# Reshaping a minibinder against an adaptin-like domain

The surface covered by this binder combined a loop near the target's N-terminus with helices bearing nonpolar side chains among charged ones. The target was a eumetazoan protein containing a clathrin/coatomer adaptor adaptin-like N-terminal domain.

Target sequence: MTDSKYFTTTKKGEIFELKSELNNDKKEKKKEAVKKVIASMTVGKDVSALFPDVVNCMQTDNLELKKLVYLYLMNYAKSQPDMAIMAVNTFVKDCEDPNPLIRALAVRTMGCIRVDKITEYLCEPLRKCLKDEDPYVRKTAAVCVAKLYDISSGVNRQCQVLPYHCFLWCSTLG

Starting binder, 67 residues in three helices: GPEAELRAEVRRRFNEVFERAVRLADMDEFEELVQIMRAVASAKDPRVQERILERLEAKVDEIERAQ

Predicted structure:
Amino acid sequence: MTDSKYFTTTKKGEIFELKSELNNDKKEKKKEAVKKVIASMTVGKDVSALFPDVVNCMQTDNLELKKLVYLYLMNYAKSQPDMAIMAVNTFVKDCEDPNPLIRALAVRTMGCIRVDKITEYLCEPLRKCLKDEDPYVRKTAAVCVAKLYDISSGVNRQCQVLPYHCFLWCSTLG
Amino acid sequence: GPEAELRAEVRRRFNEVFERAVRLADMDEFEELVQIMRAVASAKDPRVQERILERLEAKVDEIERAQ
């Protein structure tokens, strides 16, 4: 058995098979296909060729599937600027989703981004989520601001909009 | 044989804990788990893999309890 056999199947032709599965009409088969992509990515295989197919799966109301797509985007956003830009567009859109759980997922994911180039594009969506109608989204946004401030001190100095005013706003009376 | 059975058990347990990790961990927690998962995949000896897998399972159990 190959080294990847225990966790994923990454043999020749598997990218083609995964591409076909990602385009399946059935939601459960798409979800399983994305899980296979994530598992392969986790063990160090290069699955960046599946980017268009994985991103197409994000047009869903299913929170688990959307989380899986976010894991994929986060893995490649740091090293591939085009994927980072697509991720920003995805998060901005999802921050406006009518489902507060999807808005919170997007905000939570934005708090994990460590790509300087796209951090400035997250200021406005994050500011909106701090004022969100849903208290869980607001709480999630406040945690995100604190996380970005604590981890990215240098970025905070460069992006005055995010760290100081957002942090003070979160720190005011609860 | 016994080694083949151990390799199959390791694969089954890894797949199970992976699905738990995807469901339970947030993005930062998942990134930490990735390092352990990669360590399991890199080990050649199934006994070593099982030991690392126990660490992974314990970490996911900890995440679940914190919720």

All structures and binding effects described here came from computation, not experiment. Each variant was built on the current lead, initially the starting binder, and compared with it.

## 1. Phe18→Val, Glu19→Leu and Arg38→Tyr

Binder Phe18 lay against target Ile38 and Ala39, Glu19 formed a salt bridge with target Lys35, and Arg38 hydrogen-bonded to the target's Thr42 backbone. Together, these changes greatly worsened predicted binding. The binder sat differently, with Val18 and Leu19 grazing the target and Tyr38 making no lasting contact. Any of the losses could have contributed.

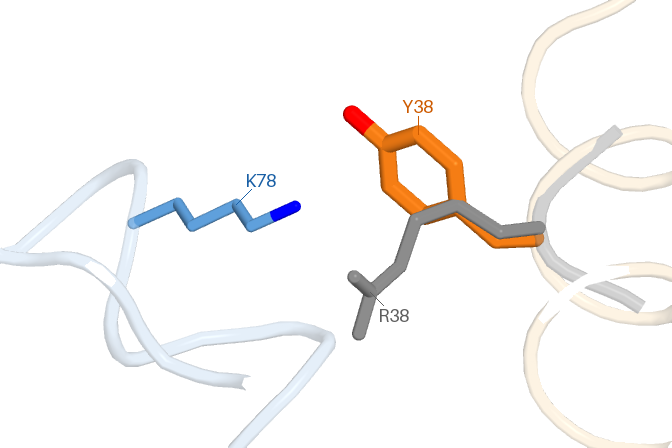
Arg38→Tyr with target Lys78, the old binder overlaid on the new pose (old side chain gray, new orange, target blue). Throughout, dashed lines are the polar contacts of just the one model drawn; the text goes by what most predictions agree on, which may be fewer bonds.

## 2. Asn15→Pro

Binder Asn15 only brushed target Tyr6 and Phe7. With proline there, modelled binding was worse. Pro15 contacted target Asp3 and Tyr6, but proline lacks a backbone amide hydrogen and probably strained the first helix.

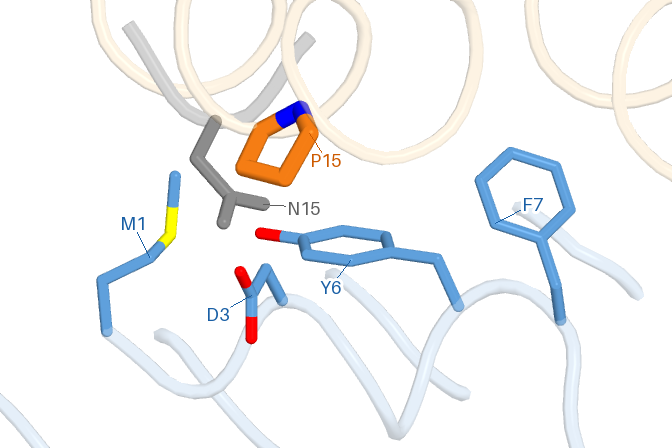
Asn15→Pro with target Asp3, Tyr6 and Phe7.

## 3. Ala25→Ile

Ala25, in a binder loop, made a backbone hydrogen bond to target Lys67. Following the change, the complex was predicted to be less stable. Ile25 leaned on target Arg108, and the bond passed to binder Leu24, suggesting that the bulkier residue rearranged the turn.

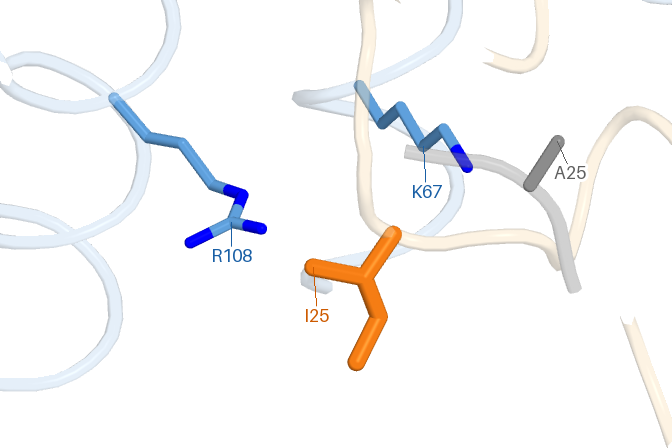
Ala25→Ile with target Lys67 and Arg108, the old binder overlaid on the new pose.

## 4. Asp26→Glu

In the same loop, Asp26 rested against target Arg108. Given glutamate, computed binding stayed about level, and the lead was retained. Glu26 kept both the contact and the charge, which likely made its extra length unimportant.

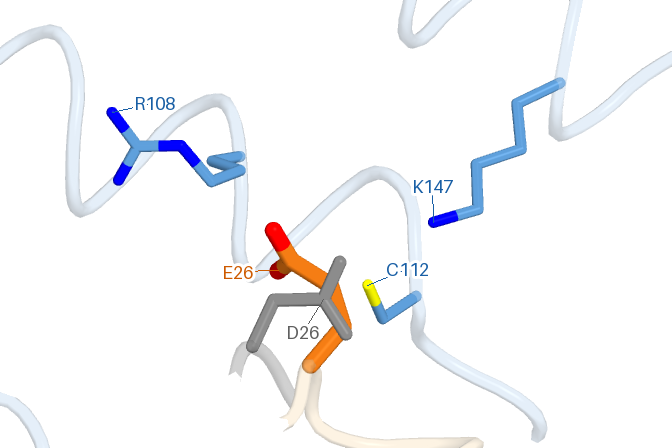
Asp26→Glu with target Arg108, Cys112 and Lys147.

## 5. Arg11→Lys, Leu24→Phe and Arg38→Tyr

Binder Arg11 contacted target Lys5 and Tyr6, Leu24 skimmed target Lys67, and Arg38 bonded to the target's Thr42 backbone. This combination weakened predicted binding. Lys11 lost its hold, Phe24 remained peripheral, and Tyr38 traded the hydrogen bond for contact with target Val43 and Gly44. The losses at 11 and 38 were plausible causes, though neither was isolated.

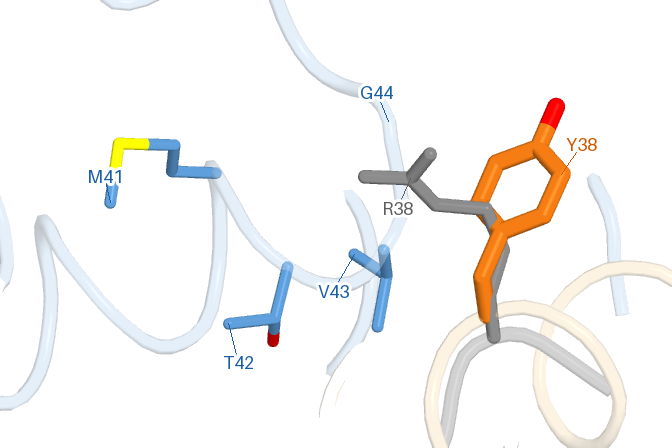
Arg38→Tyr with target Met41, Thr42, Val43 and Gly44.

## 6. Val34→Gln, Arg38→Val and Gln49→Phe

Binder Val34 and Arg38 both engaged target Thr42, while Gln49, in the third helix, scarcely reached target Tyr6. Under these changes, expected binding was far worse. No reliable placement emerged, so disruption around target Thr42 was only a possible explanation.

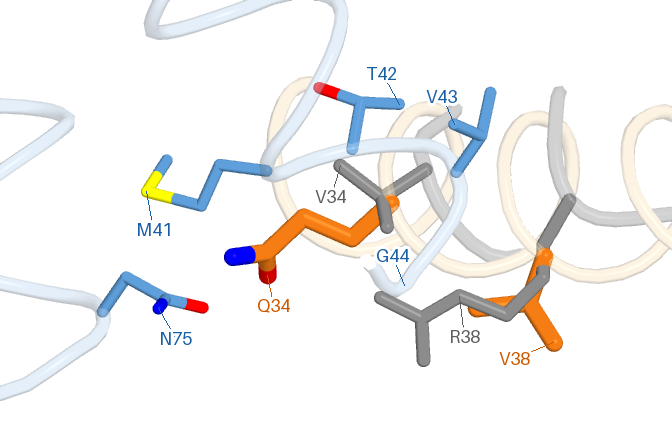
Arg38→Val and Val34→Gln overlaid on the lead's pose, with target Met41, Thr42, Val43 and Asn75.

## 7. Asn15→Val, Val22→Phe and Val34→Ile

Binder Asn15 bordered the target's N-terminal loop, Val22 met target Leu68 and bonded through backbone to Lys67, and Val34 touched target Thr42. After these changes, the modelled complex was much less stable. Its geometry was uncertain. Phenylalanine may have crowded position 22, but the other changes could also have mattered.

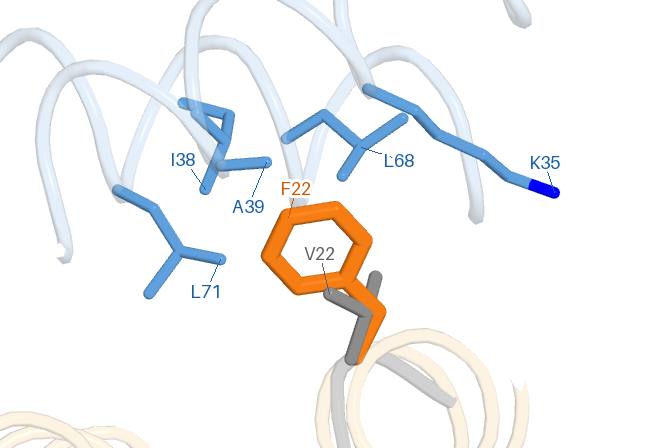
Val22→Phe overlaid on the lead's pose, with target Lys35, Ile38, Leu68 and Leu71.

## 8. Ala25→Val, Met27→Glu and Val40→Leu

Binder Ala25 bonded to target Lys67, Met27 nestled against target Tyr70, Leu71 and Cys112, and Val40 had no consistent partner. Given these changes, predicted binding dropped sharply. The binder could not be placed reliably, possibly because Glu27 brought a charge to a largely nonpolar patch.

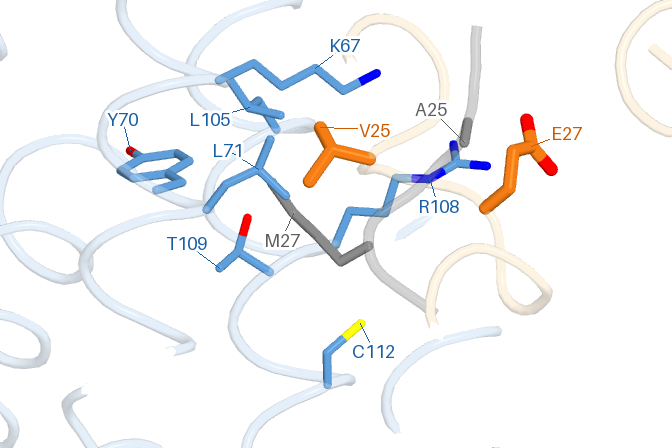
Met27→Glu and Ala25→Val overlaid on the lead's pose, with target Lys67, Tyr70, Leu71 and Cys112.

## 9. Asp28→Arg

Asp28, early in the binder's second helix, formed a salt bridge with target Lys147. Reversing its charge worsened computed binding. Arg28 lost the bridge and hardly met target Arg108. Repulsion from these basic residues probably outweighed new contacts between the binder's first helix and target Tyr6.

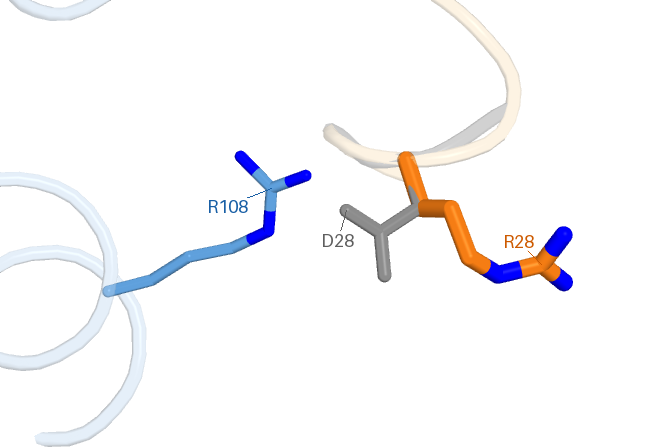
Asp28→Arg with target Arg108, the old binder overlaid on the new pose.

## 10. Phe14→Met

Phe14, in the binder's first helix, lay against target Phe7. With methionine, predicted binding was better, and this variant became the current lead.

Met14 kept that partner while the binder shifted. Its Asn15 now hydrogen-bonded to the backbone of target Tyr6 and Phe7, and its Phe18 reached Tyr6 as its Arg11 let go. The flexible side chain may have let the helix settle more snugly against the loop.

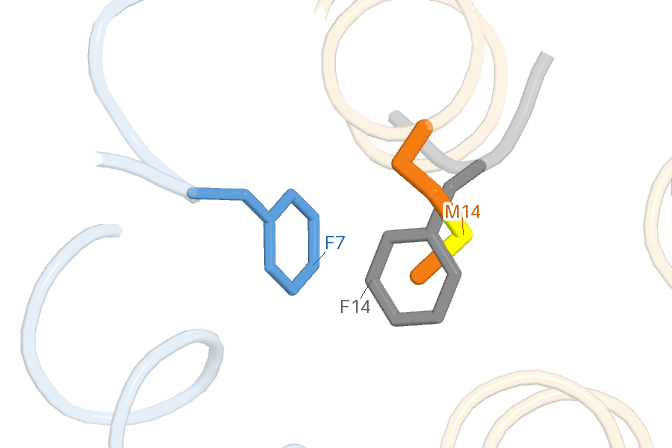
Phe14→Met with target Phe7.

## 11. Asn15→Gly

Besides making those backbone bonds, binder Asn15 now touched target Ser4 and Phe7. Following the change, the complex was predicted to be about equally stable, and the lead stood. Gly15 made only glancing contact, but binder Arg11 gained a salt bridge with target Asp3, which perhaps compensated.

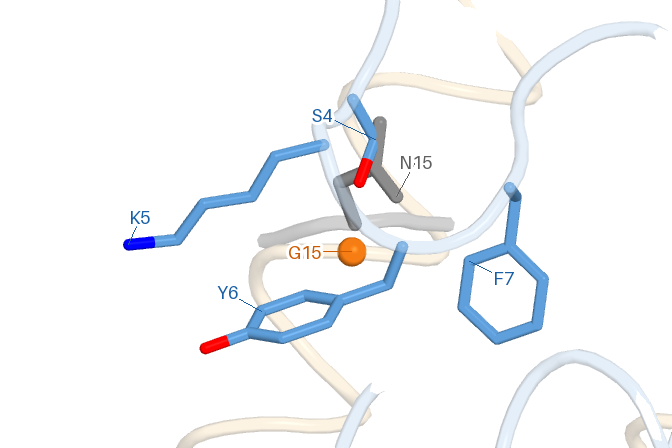
Asn15→Gly with target Ser4, Lys5, Tyr6 and Phe7.

## 12. Met27→Phe

Binder Met27 now sat among target Lys67, Tyr70, Leu71, Met74, Leu105 and Arg108. Given phenylalanine, modelled binding rose, and the change was carried forward. Phe27 kept those partners except Tyr70, and binder Met37 left target Thr42, so the contacts alone did not explain the gain. A rigid, nonpolar ring may have filled the site better.

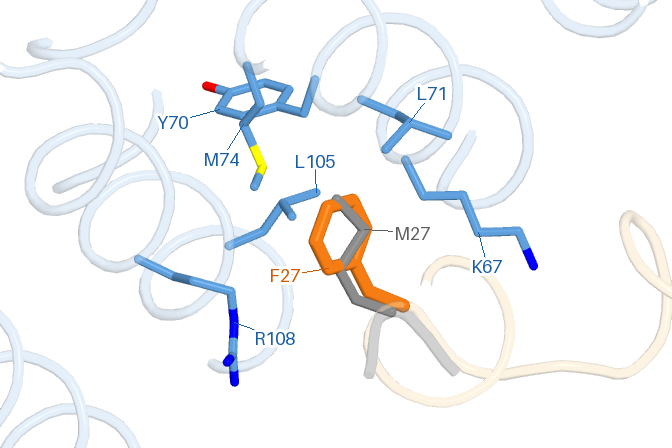
Met27→Phe with target Lys67, Tyr70, Leu71, Met74, Leu105 and Arg108.

## 13. Phe18→Pro

Binder Phe18 spanned the target's loop residues Tyr6 and Phe7 and its helical Lys35, Ile38 and Ala39. Proline severely weakened predicted binding. No dependable arrangement was found, probably because the change both removed a central ring and disturbed the helix.

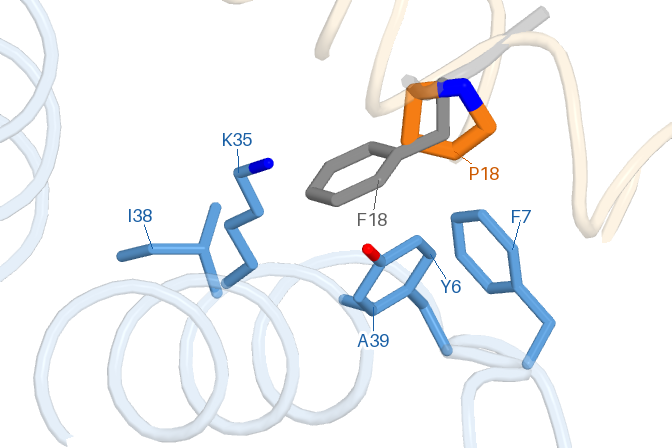
Phe18→Pro overlaid on the lead's pose, with target Tyr6, Phe7, Lys35, Ile38 and Ala39.

## 14. Ala21→Leu

Ala21, late in the binder's first helix, only grazed target Lys67. Under this change, computed binding was worse. Leu21 gained no partner, and among other rearrangements binder Ala25 lost its bond to target Lys67 and binder Phe30 left target Ile38. The added bulk seemingly displaced its neighbours.

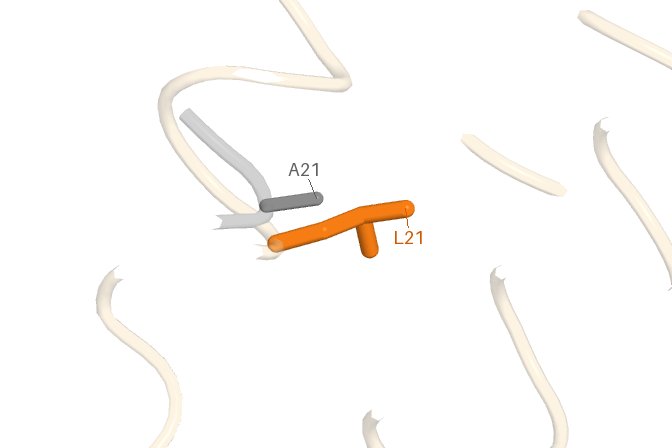
Ala21→Leu, with no target residue near enough to draw.

## 15. Val22→Lys

Binder Val22 contacted target Glu64 and Leu68 and retained its backbone bond to Lys67. With lysine, the predicted complex was far less stable. Its structure was too uncertain to interpret, but a long, charged side chain probably suited Leu68 and the nearby target lysines poorly, despite Glu64.

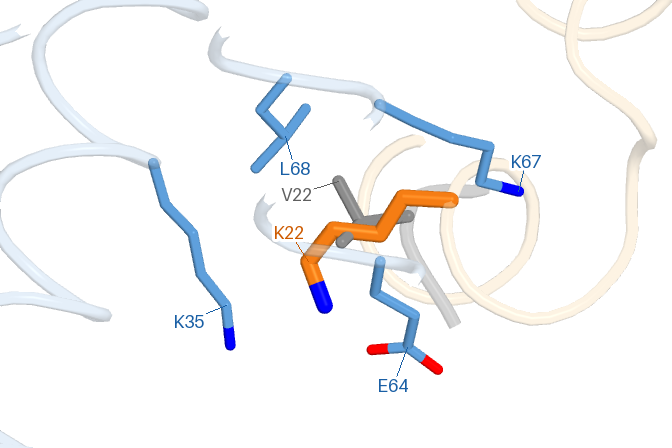
Val22→Lys with target Lys35, Glu64, Lys67 and Leu68.

## 16. Val22→Ile, Glu31→Ile and Lys59→Arg

Binder Val22 had those same partners, Glu31 brushed target Leu71 and Met74, and Lys59 made no lasting contact. Given these changes, expected binding rose, and the variant became the current lead.

Ile22 kept valine's contacts and added target Lys35, Ile31 settled against target Met74, and Arg59 stayed unengaged. Extra nonpolar packing was the likely benefit, although no single change could be credited.

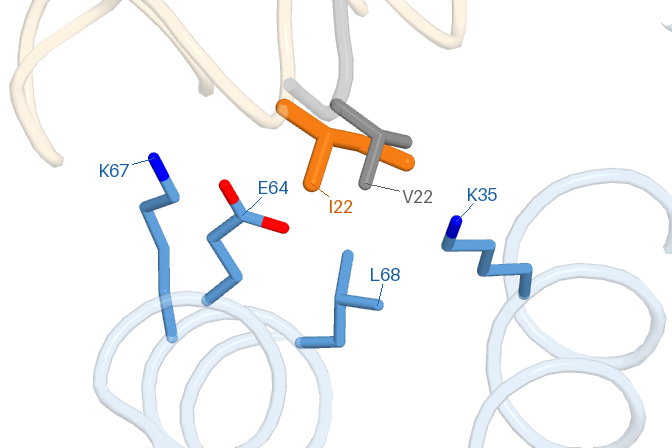
Val22→Ile with target Lys35, Glu64, Lys67 and Leu68.

## 17. Glu19→Asp, Phe27→Tyr and Ala41→Val

Binder Glu19 hydrogen-bonded to target Tyr6 and paired with Lys35, close to the target's like-charged Glu32. Binder Phe27 occupied the site around target Leu71, and Ala41 touched target Val43. Together, the changes greatly worsened modelled binding.

The shorter Asp19 kept the salt bridge but lost target Tyr6, Tyr27 lost target Tyr70, and Val41 kept its partner. These modest differences did not fully explain the drop, though burying tyrosine's hydroxyl may have been costly.

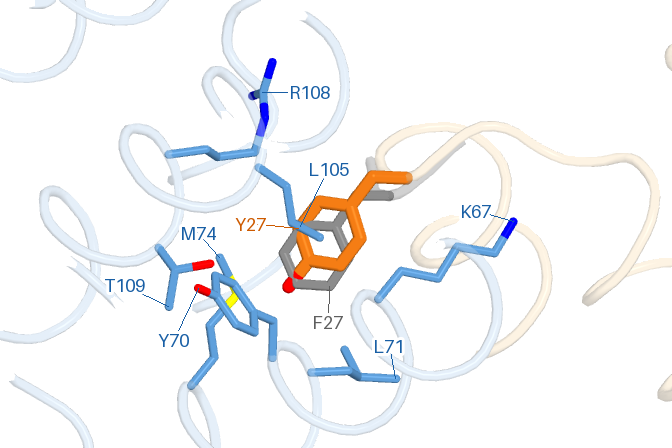
Phe27→Tyr with target Tyr70, Leu71, Met74, Leu105 and Arg108.

## What this target wants from a binder

The best design was variant 16, carrying Phe14→Met, Val22→Ile, Met27→Phe, Glu31→Ile and Lys59→Arg. Its interface was modelled with confidence, and its predicted binding was far better than the starting binder's.

Final sequence: GPEAELRAEVRRRMNEVFERAIRLADFDEFIELVQIMRAVASAKDPRVQERILERLEARVDEIERAQ

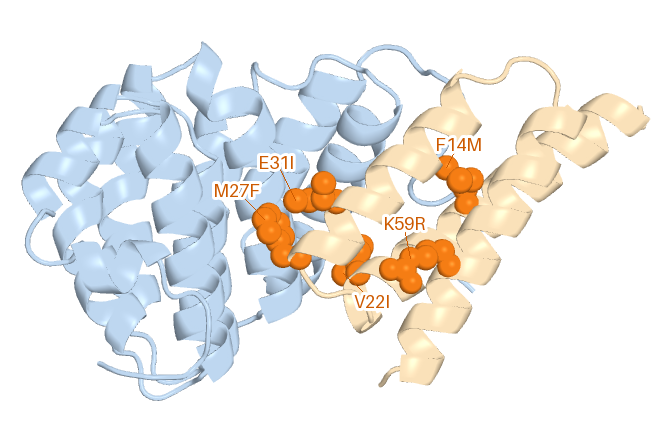
The final complex, with the target pale blue, the binder pale orange and the changed side chains as orange spheres.

The predictions favored a nonpolar core on the binder's first two helices: flexible methionine at 14 against target Phe7, phenylalanine at 18 between the target's loop and helix, and phenylalanine at 27 beside target Leu71, Met74 and Leu105. Isoleucines at 22 and 31, facing target Leu68 and Met74, were favored as part of a combined change.

Around that core, the favored design kept acidic residues at 19 and 28 opposite target Lys35 and Arg108, a small Ala25 bonded to target Lys67, and Arg38 reaching the target's Thr42 backbone. Glycine at 15 and glutamate at 26 were tolerated. The predictions argued against proline in the first helix, added bulk at 21 or 25, and positive charge at 22 or 28. Less certainly, since other changes accompanied them, they also disfavored a ring at 22, a more polar residue at 27 and replacement of binder Arg38.